# Designing a nanobody against a DUF503 protein

The target is a DUF503 domain-containing protein from Proteinivorax, possibly just one domain of it: MRVLYLEMDFKIYQCESLKVKRNISNSLAEKLRNKFNVSVAQKHFPNQKNKFMLGICSVSINLQQLDKLRQRIVNYIDNSEHEIEVDAIHHEIL

The starting nanobody, numbered sequentially like the target: EVQLVESGGGLVQAGGSLRLSCVASGIDNFKGNVAWYRQPPGNERDWVATIGRRITDYADSVKGRFTVSRDNAKNTLYLQMNSLEPEDTATYYCWDFDRDIWGQGTLVTVSS

Co-folded model of the target and the binder:
């Protein structure tokens, strides 16, 4: 069994509200869970109203399926309607 | 019907540079994210770089040496490869995410 772990750092353009940030983060996390059937964790930073992180994981016996899943997730986020910027992407297949 | 054709591969000495092209036919423009992959001789296909609307990302092994770019007027994607090493020897493929199609590949050989 192999595990994809994908970690993405987000910056929301011109966001000064913790409530708006949490709504965007919750919306992305829910959409990812529903569309890709993945586990998603959210991390927020106390002193940064415009930044959050998503941790995403999935399990499969097929490495190529996990790699394609990672690319589909990145593509989905790249085409999202939110005014977000992806600061960093890190992944591992364990 | 959409087809992807890679070109620009060849033999180059270590430290040299090459620019690969991926041309799409049968469509107006690339519409979604596209990736470059490579398959070293006797090995599995590895991800190299992805270019999308807002996101550009690279494998750690090529960061700082390779640059992916797009020319919409020519419906072409480019992979600029600098500071090439023998370990970069592979057949390079482009992949269209939305259509799940691959090109036929272009061979890059980096000699010592």
């Amino acid at each position: 069994m192999r595990v994809l772990y994908l970690e993405m750092d987000f910056k929301i353009y011109q966001c000064e509200s913790l409530k708006v940030k949490r709504n965007i983060s919750n919306s992305l996390a829910e959409k990812l869970r529903n569309k890709f059937n993945v586990s998603v964790a959210q991390k927020h930073f106390p002193n940064q109203k415009n930044k959050f992180m998503l941790g995403i994981c999935s399990v499969s016996i097929n490495l190529q399926q996990l790699d394609k899943l990672r690319q589909r997730i990145v593509n989905y986020i790249d085409n999202s309607e939110h005014e977000i910027e992806v600061d960093a992407i890190h992944h591992e297949i364990l | 019907e959409v087809q992807l054709v890679e070109s620009g591969g060849g033999l180059v000495q270590a430290g040299g540079s090459l620019r690969l092209s991926c041309v799409a036919s049968g469509i107006d423009n690339f519409k979604g994210n596209v990736a470059w992959y490579r398959q070293p001789p006797g090995n599995e296909r590895d991800w190299v770089a992805t270019i999308g609307r807002r996101i550009t990302d690279y494998a750690d092994s090529v960061k700082g040496r390779f640059t992916v770019s797009r020319d919409n007027a020519k419906n072409t994607l480019y992979l600029q490869m600098n500071s090439l090493e023998p370990e970069d020897t592979a057949t390079y493929y482009c992949w269209d995410f939305d259509r799940d199609i691959w090109g036929q590949g272009t061979l890059v050989t980096v000699s010592s």

Every structure and binding effect described here comes from computation rather than experiment.

Trial 1. Q: What happens on swapping the binder's arginine 53 to lysine and arginine 54 to histidine? In CDR2, Arg53 hydrogen-bonds to target Asp78 and Asn79, while Arg54 salt-bridges Asp78 and bonds to the nearby target backbone. A: Predicted affinity increases, and both swaps enter the baseline. Lys53 keeps a backbone bond to Asp78, His54 concentrates its hydrogen bonds there, and binder Phe97 gains a backbone bond to target Arg72. The salt bridge seems dispensable, though neither swap can be credited alone.

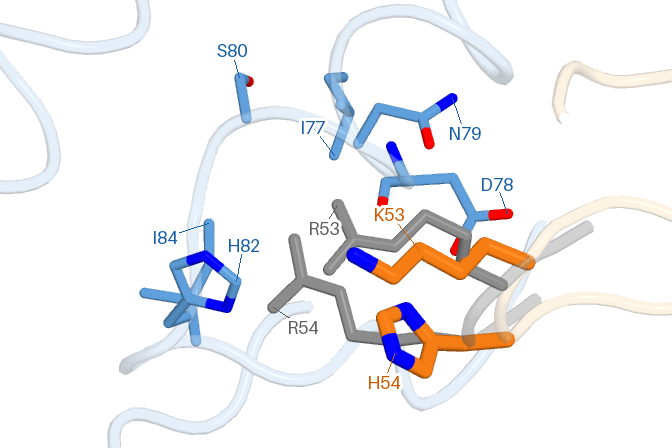
Arginine 53 to lysine and arginine 54 to histidine near target Asp78 and Asn79, with old side chains gray, new ones orange and target residues blue. Throughout, dashed lines are the polar contacts of just the one model drawn; the description keeps to bonds found in a majority of the models.

Trial 2. Q: What about aspartate 100 to glutamine? This CDR3 residue forms a salt bridge with target Lys68. A: Computed binding goes down sharply, and the model cannot place the binder reliably. Glutamine is longer and neutral, so it probably cannot reproduce the charge pairing.

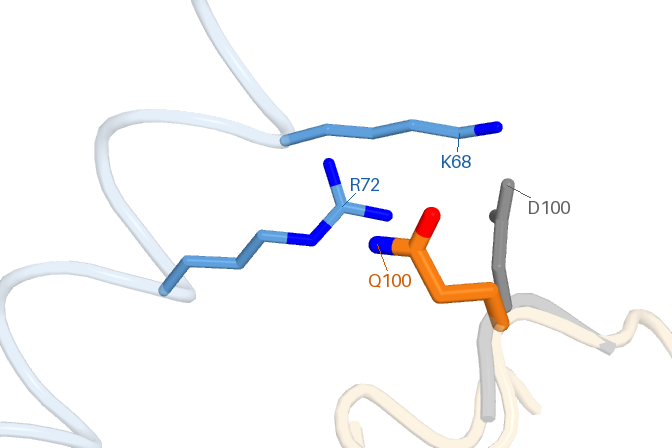
Aspartate 100 to glutamine, overlaid on the earlier pose, near target Lys68 and Arg72.

Trial 3. Q: How does tryptophan 95 to glutamate fare? The CDR3 tryptophan rests against target Lys68 and Gln71. A: The variant is a poorer predicted binder. Glu95 only grazes Lys68, and binder Ile55 and Phe97 lose backbone bonds to the target. A complementary charge apparently cannot replace the ring's broad surface.

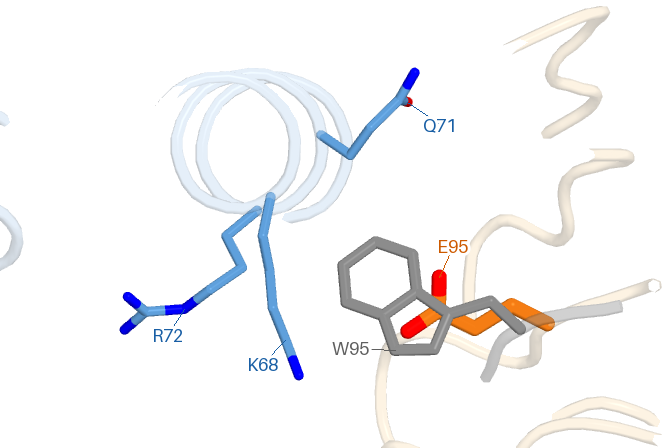
Tryptophan 95 to glutamate beside target Lys68, Gln71 and Arg72.

Trial 4. Q: What comes of isoleucine 55 to histidine with aspartate 98 to tyrosine? In CDR2, Ile55 lies against target Val74, Asp78, Val86 and Ile89, and its backbone bonds to Asp78. In CDR3, Asp98 just brushes target Asn75. A: Predicted affinity is much lower, with no dependable binding arrangement. A polar ring may suit that largely hydrophobic patch poorly, but Tyr98 could also be responsible.

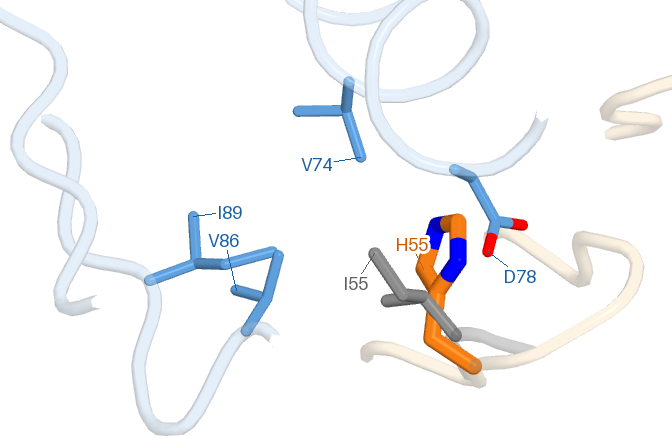
Isoleucine 55 to histidine, overlaid on the earlier pose, near target Val74, Asp78, Val86 and Ile89.

Trial 5. Q: What does threonine 50 to valine do? This CDR2 threonine sits against target Gln71 and hydrogen-bonds to it. A: Predicted affinity decreases steeply, and the binder's placement becomes uncertain. Valine has nearly the same shape but no hydroxyl, which suggests that the hydrogen bond matters.

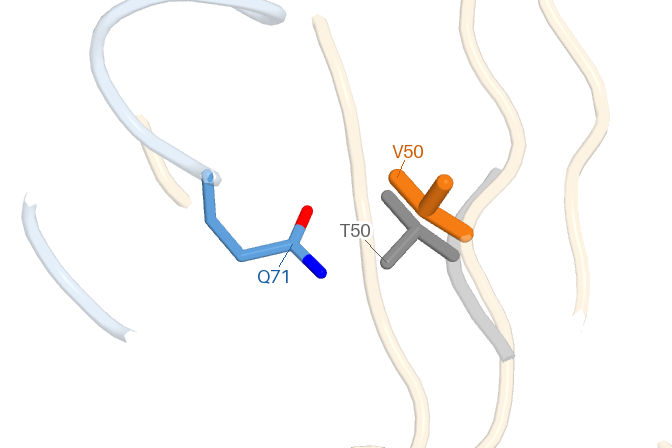
Threonine 50 to valine beside target Gln71.

Trial 6. Q: And phenylalanine 97 to arginine? In CDR3, Phe97 covers target Gln71 and Asn75 and makes a backbone bond to Arg72. A: This is a far poorer predicted binder, with no convincing modelled complex. The swap removes a flat hydrophobic ring and brings positive charge near target Lys68 and Arg72, and either could hurt.

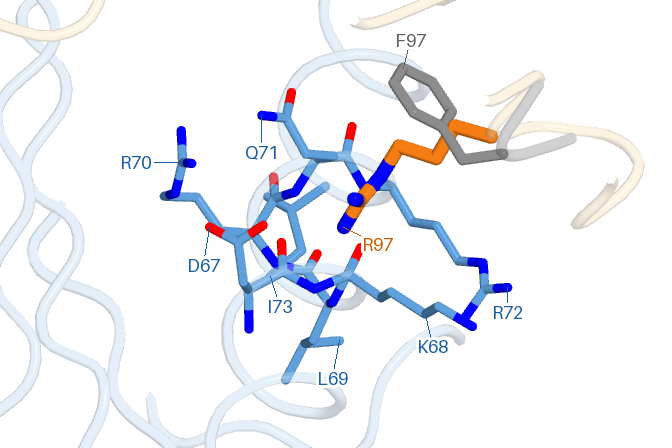
Phenylalanine 97 to arginine, overlaid on the earlier pose, along target Asp67 through Ile73.

Trial 7. Q: What follows from threonine 50 to histidine? The baseline threonine touches and hydrogen-bonds to target Gln71. A: Computed binding goes down a long way, and no reliable pose emerges. Histidine can form hydrogen bonds but is bulkier. Taken with valine, this suggests the site needs a side chain both small and polar.

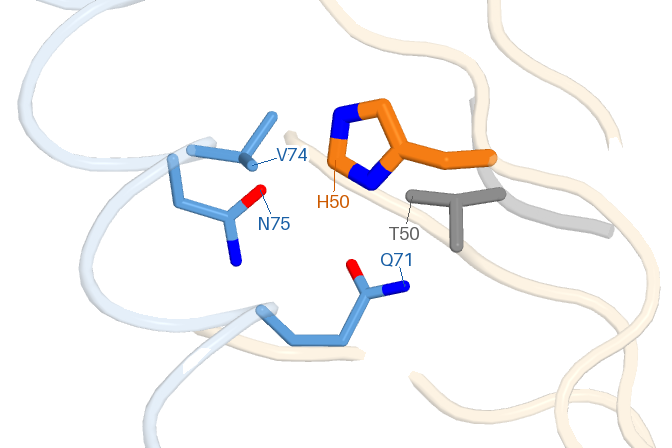
Threonine 50 to histidine near target Gln71, Val74 and Asn75.

Trial 8. Q: How about isoleucine 55 to threonine plus phenylalanine 97 to tyrosine? Ile55 contacts target Val74, Asp78, Val86 and Ile89, and Phe97 meets Gln71, Arg72 and Asn75. A: Predicted affinity is lower. Thr55 holds Asp78 but loses all three hydrophobic partners, while Tyr97 keeps the ring contacts without the backbone bond to Arg72. Lost hydrophobic contact is a plausible cause, although the swaps cannot be separated.

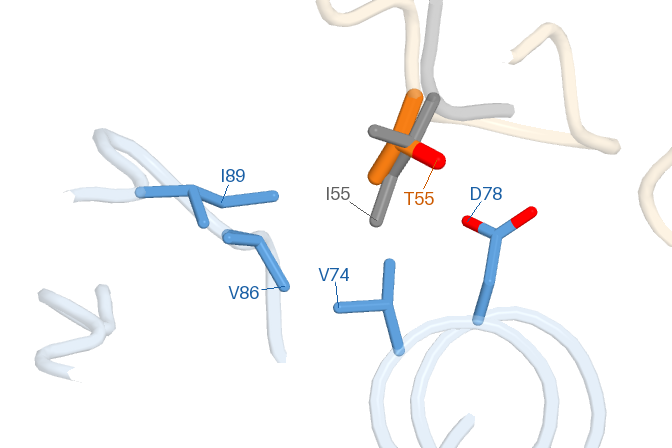
Isoleucine 55 to threonine near target Val74, Asp78, Val86 and Ile89.

Trial 9. Q: What if threonine 50 to histidine accompanies tryptophan 95 to tyrosine? Both original residues touch target Gln71, and Trp95 also reaches Lys68. A: Predicted affinity decreases greatly, leaving the pose in doubt. His50 did this alone, so the trial says little about Tyr95.

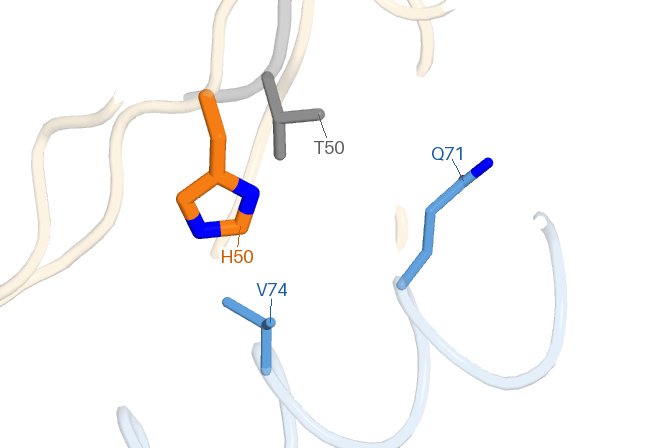
Threonine 50 to histidine near target Gln71 and Val74.

Trial 10. Q: What is the effect of asparagine 33 to threonine with aspartate 100 to glutamate? Asn33, in CDR1, touches target Asn75 and makes a backbone bond to it, while Asp100 pairs with target Lys68. A: Computed binding goes down substantially. The binder shifts, and although Thr33 hydrogen-bonds to Asn75 and Asp78, Glu100 finds no lasting partner. Length may matter alongside charge at position 100, but either swap could cause the shift.

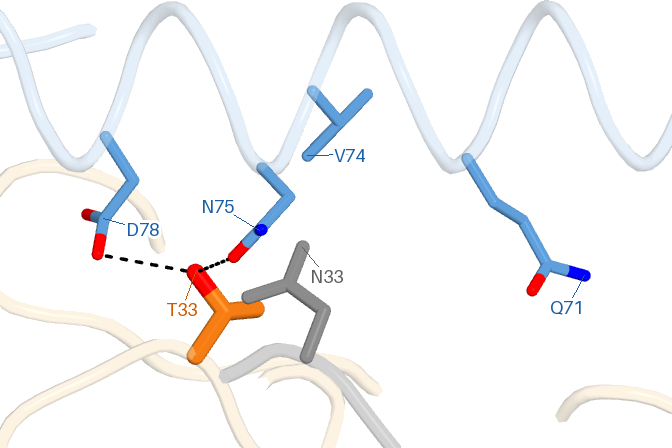
Asparagine 33 to threonine near target Gln71, Val74, Asn75 and Asp78.

Trial 11. Q: How do glycine 52 to alanine and phenylalanine 97 to aspartate fare together? Gly52, in CDR2, scarcely reaches target Asp78, while Phe97 contacts target Gln71, Arg72 and Asn75. A: The pair makes a much poorer predicted binder that the model cannot position with confidence. Losing the ring is a possible explanation, but this trial does not isolate either swap.

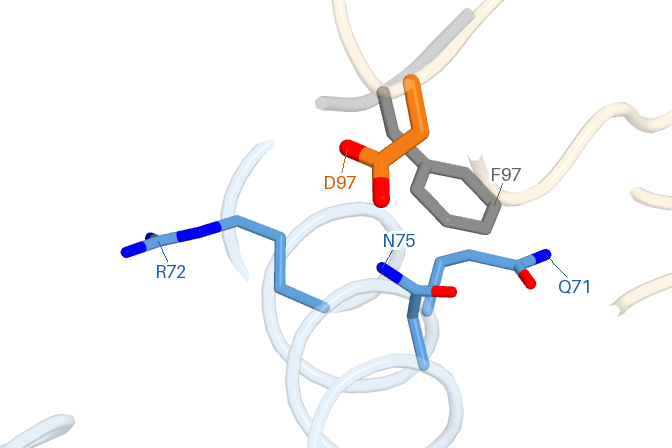
Phenylalanine 97 to aspartate beside target Gln71, Arg72 and Asn75.

Trial 12. Q: What about asparagine 33 to leucine? The asparagine leans on target Asn75, with a backbone hydrogen bond to it. A: Predicted affinity is higher, and Leu33 joins the baseline. It nestles against target Val74 as well as Asn75, and binder Ile55 and Asp57 add contacts with target Ile77 and Ile89, respectively. The extra hydrophobic contact probably outweighs the loss of some hydrogen bonds from binder positions 33 and 54.

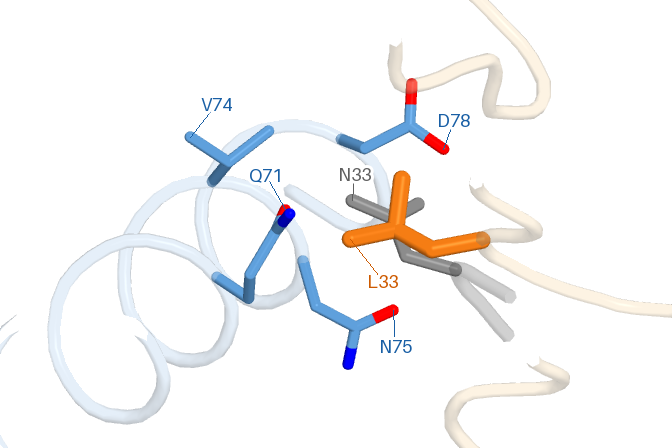
Asparagine 33 to leucine near target Gln71, Val74, Asn75 and Asp78.

Trial 13. Q: What results from threonine 50 to valine with phenylalanine 97 to methionine? Thr50 bonds to target Gln71, and Phe97 now lies across Gln71, Arg72 and Asn75. A: Predicted affinity is far lower, and the complex is unresolved. Val50 alone was similarly costly on the previous baseline, so methionine's effect remains unknown.

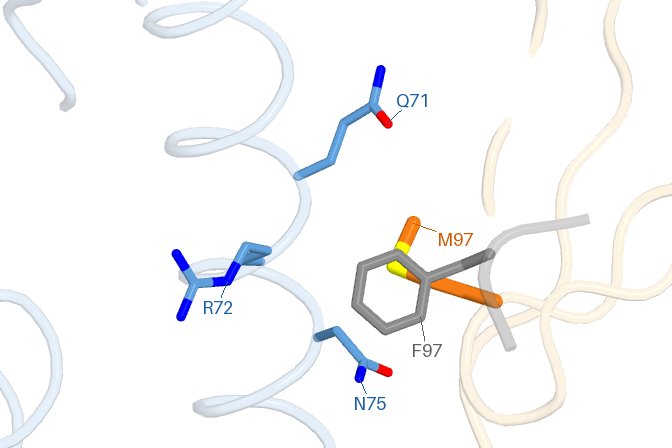
Phenylalanine 97 to methionine beside target Gln71, Arg72 and Asn75.

Trial 14. Q: What does histidine 54 to lysine do? His54 currently holds target Asp78 through a backbone hydrogen bond. A: Computed binding is about the same, so the baseline retains histidine. Lys54 keeps that bond and rests against Asp78. With arginine, histidine and lysine all making the bond, the backbone may matter more here than the side chain.

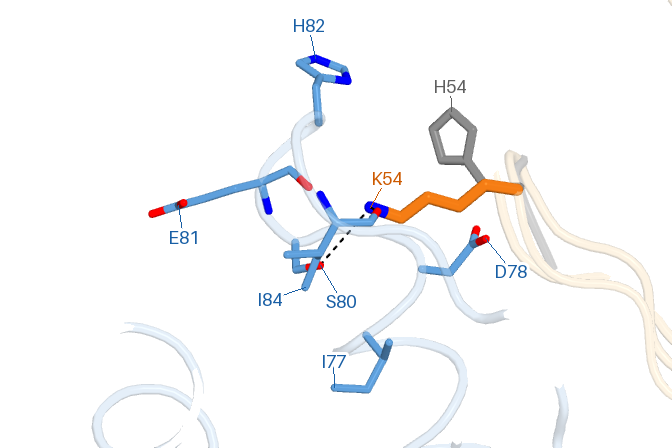
Histidine 54 to lysine near target Ile77, Asp78, Ser80, Glu81, His82 and Ile84.

Trial 15. Q: And aspartate 100 to serine? In this baseline, Asp100 makes only faint contact with target Lys68. A: Predicted affinity decreases sharply. Ser100 has no persistent contact with the target. Losing so light a touch hardly explains the drop, though longer-range attraction between the charges might.

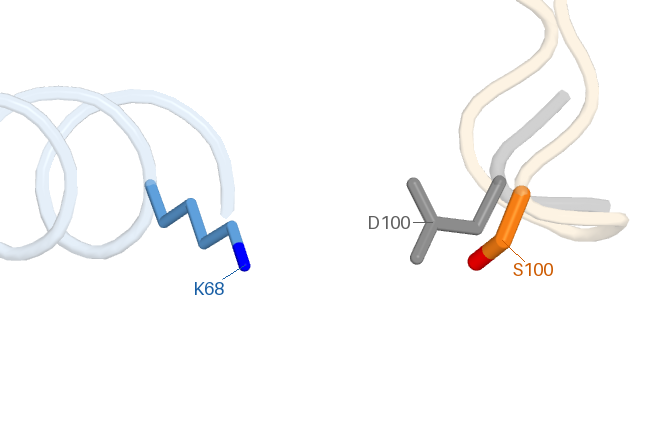
Aspartate 100 to serine near target Lys68.

Trial 16. Q: What happens with glycine 52 to alanine by itself? Gly52 is at the edge of contact with target Asp78. A: The variant is a better predicted binder and becomes the baseline. Ala52 presses against Asp78, and binder His54 regains a bond to that residue's backbone. The methyl group may fill a gap or steady the loop. This points to Asp97 as the problem in trial 11, although the baseline differed then.

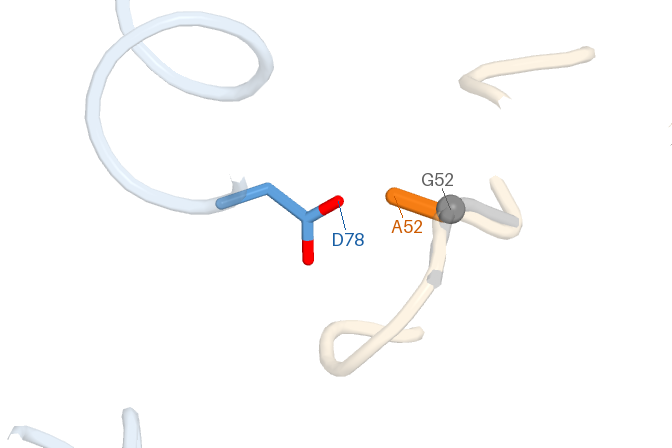
Glycine 52 to alanine beside target Asp78.

The best design overall carries Leu33, Ala52, Lys53 and His54. Its predicted affinity is far higher than the starting nanobody's, and its interface is modelled with confidence.

Its sequence is: EVQLVESGGGLVQAGGSLRLSCVASGIDNFKGLVAWYRQPPGNERDWVATIAKHITDYADSVKGRFTVSRDNAKNTLYLQMNSLEPEDTATYYCWDFDRDIWGQGTLVTVSS

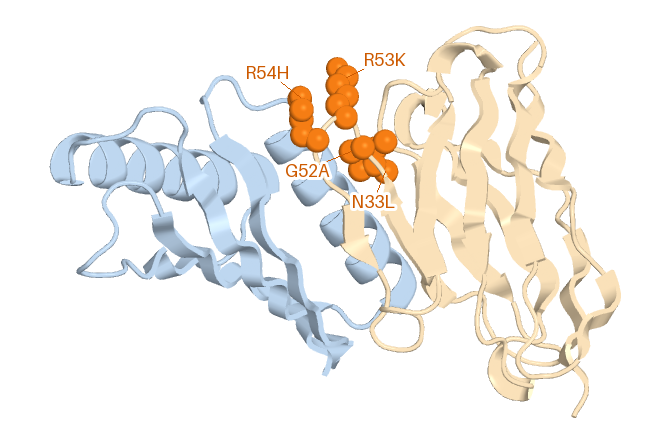
The final complex, with the target pale blue, the binder pale orange and side chains that differ from the start as orange spheres.

What does this target want from a binder? The predictions favor varied chemistry along its helix from Asp67 to Asn79. Target Gln71 is best served by a small polar threonine at binder position 50, with aromatic rings at 95 and 97. Target Lys68 favors aspartate at 100. Hydrophobic Leu33 and Ile55 suit target Val74, with Ile55 also reaching Val86. Around target Asp78, the predictions favor alanine at 52 and backbone hydrogen bonds from 53 to 55, with histidine or lysine at 54.

The binder's framework also takes part, though it was never varied: Tyr37 bonds to target Asp67 and Gln71, Glu44 bonds to Gln64, and Trp47 rests on Arg70 and His91.

The predictions argue against removing the hydroxyl or adding bulk at binder position 50, replacing the rings at 95 or 97 with charged side chains, and neutralizing position 100. Polar residues at 55 and glutamate at 100 also look unfavorable, although they appeared only alongside other swaps.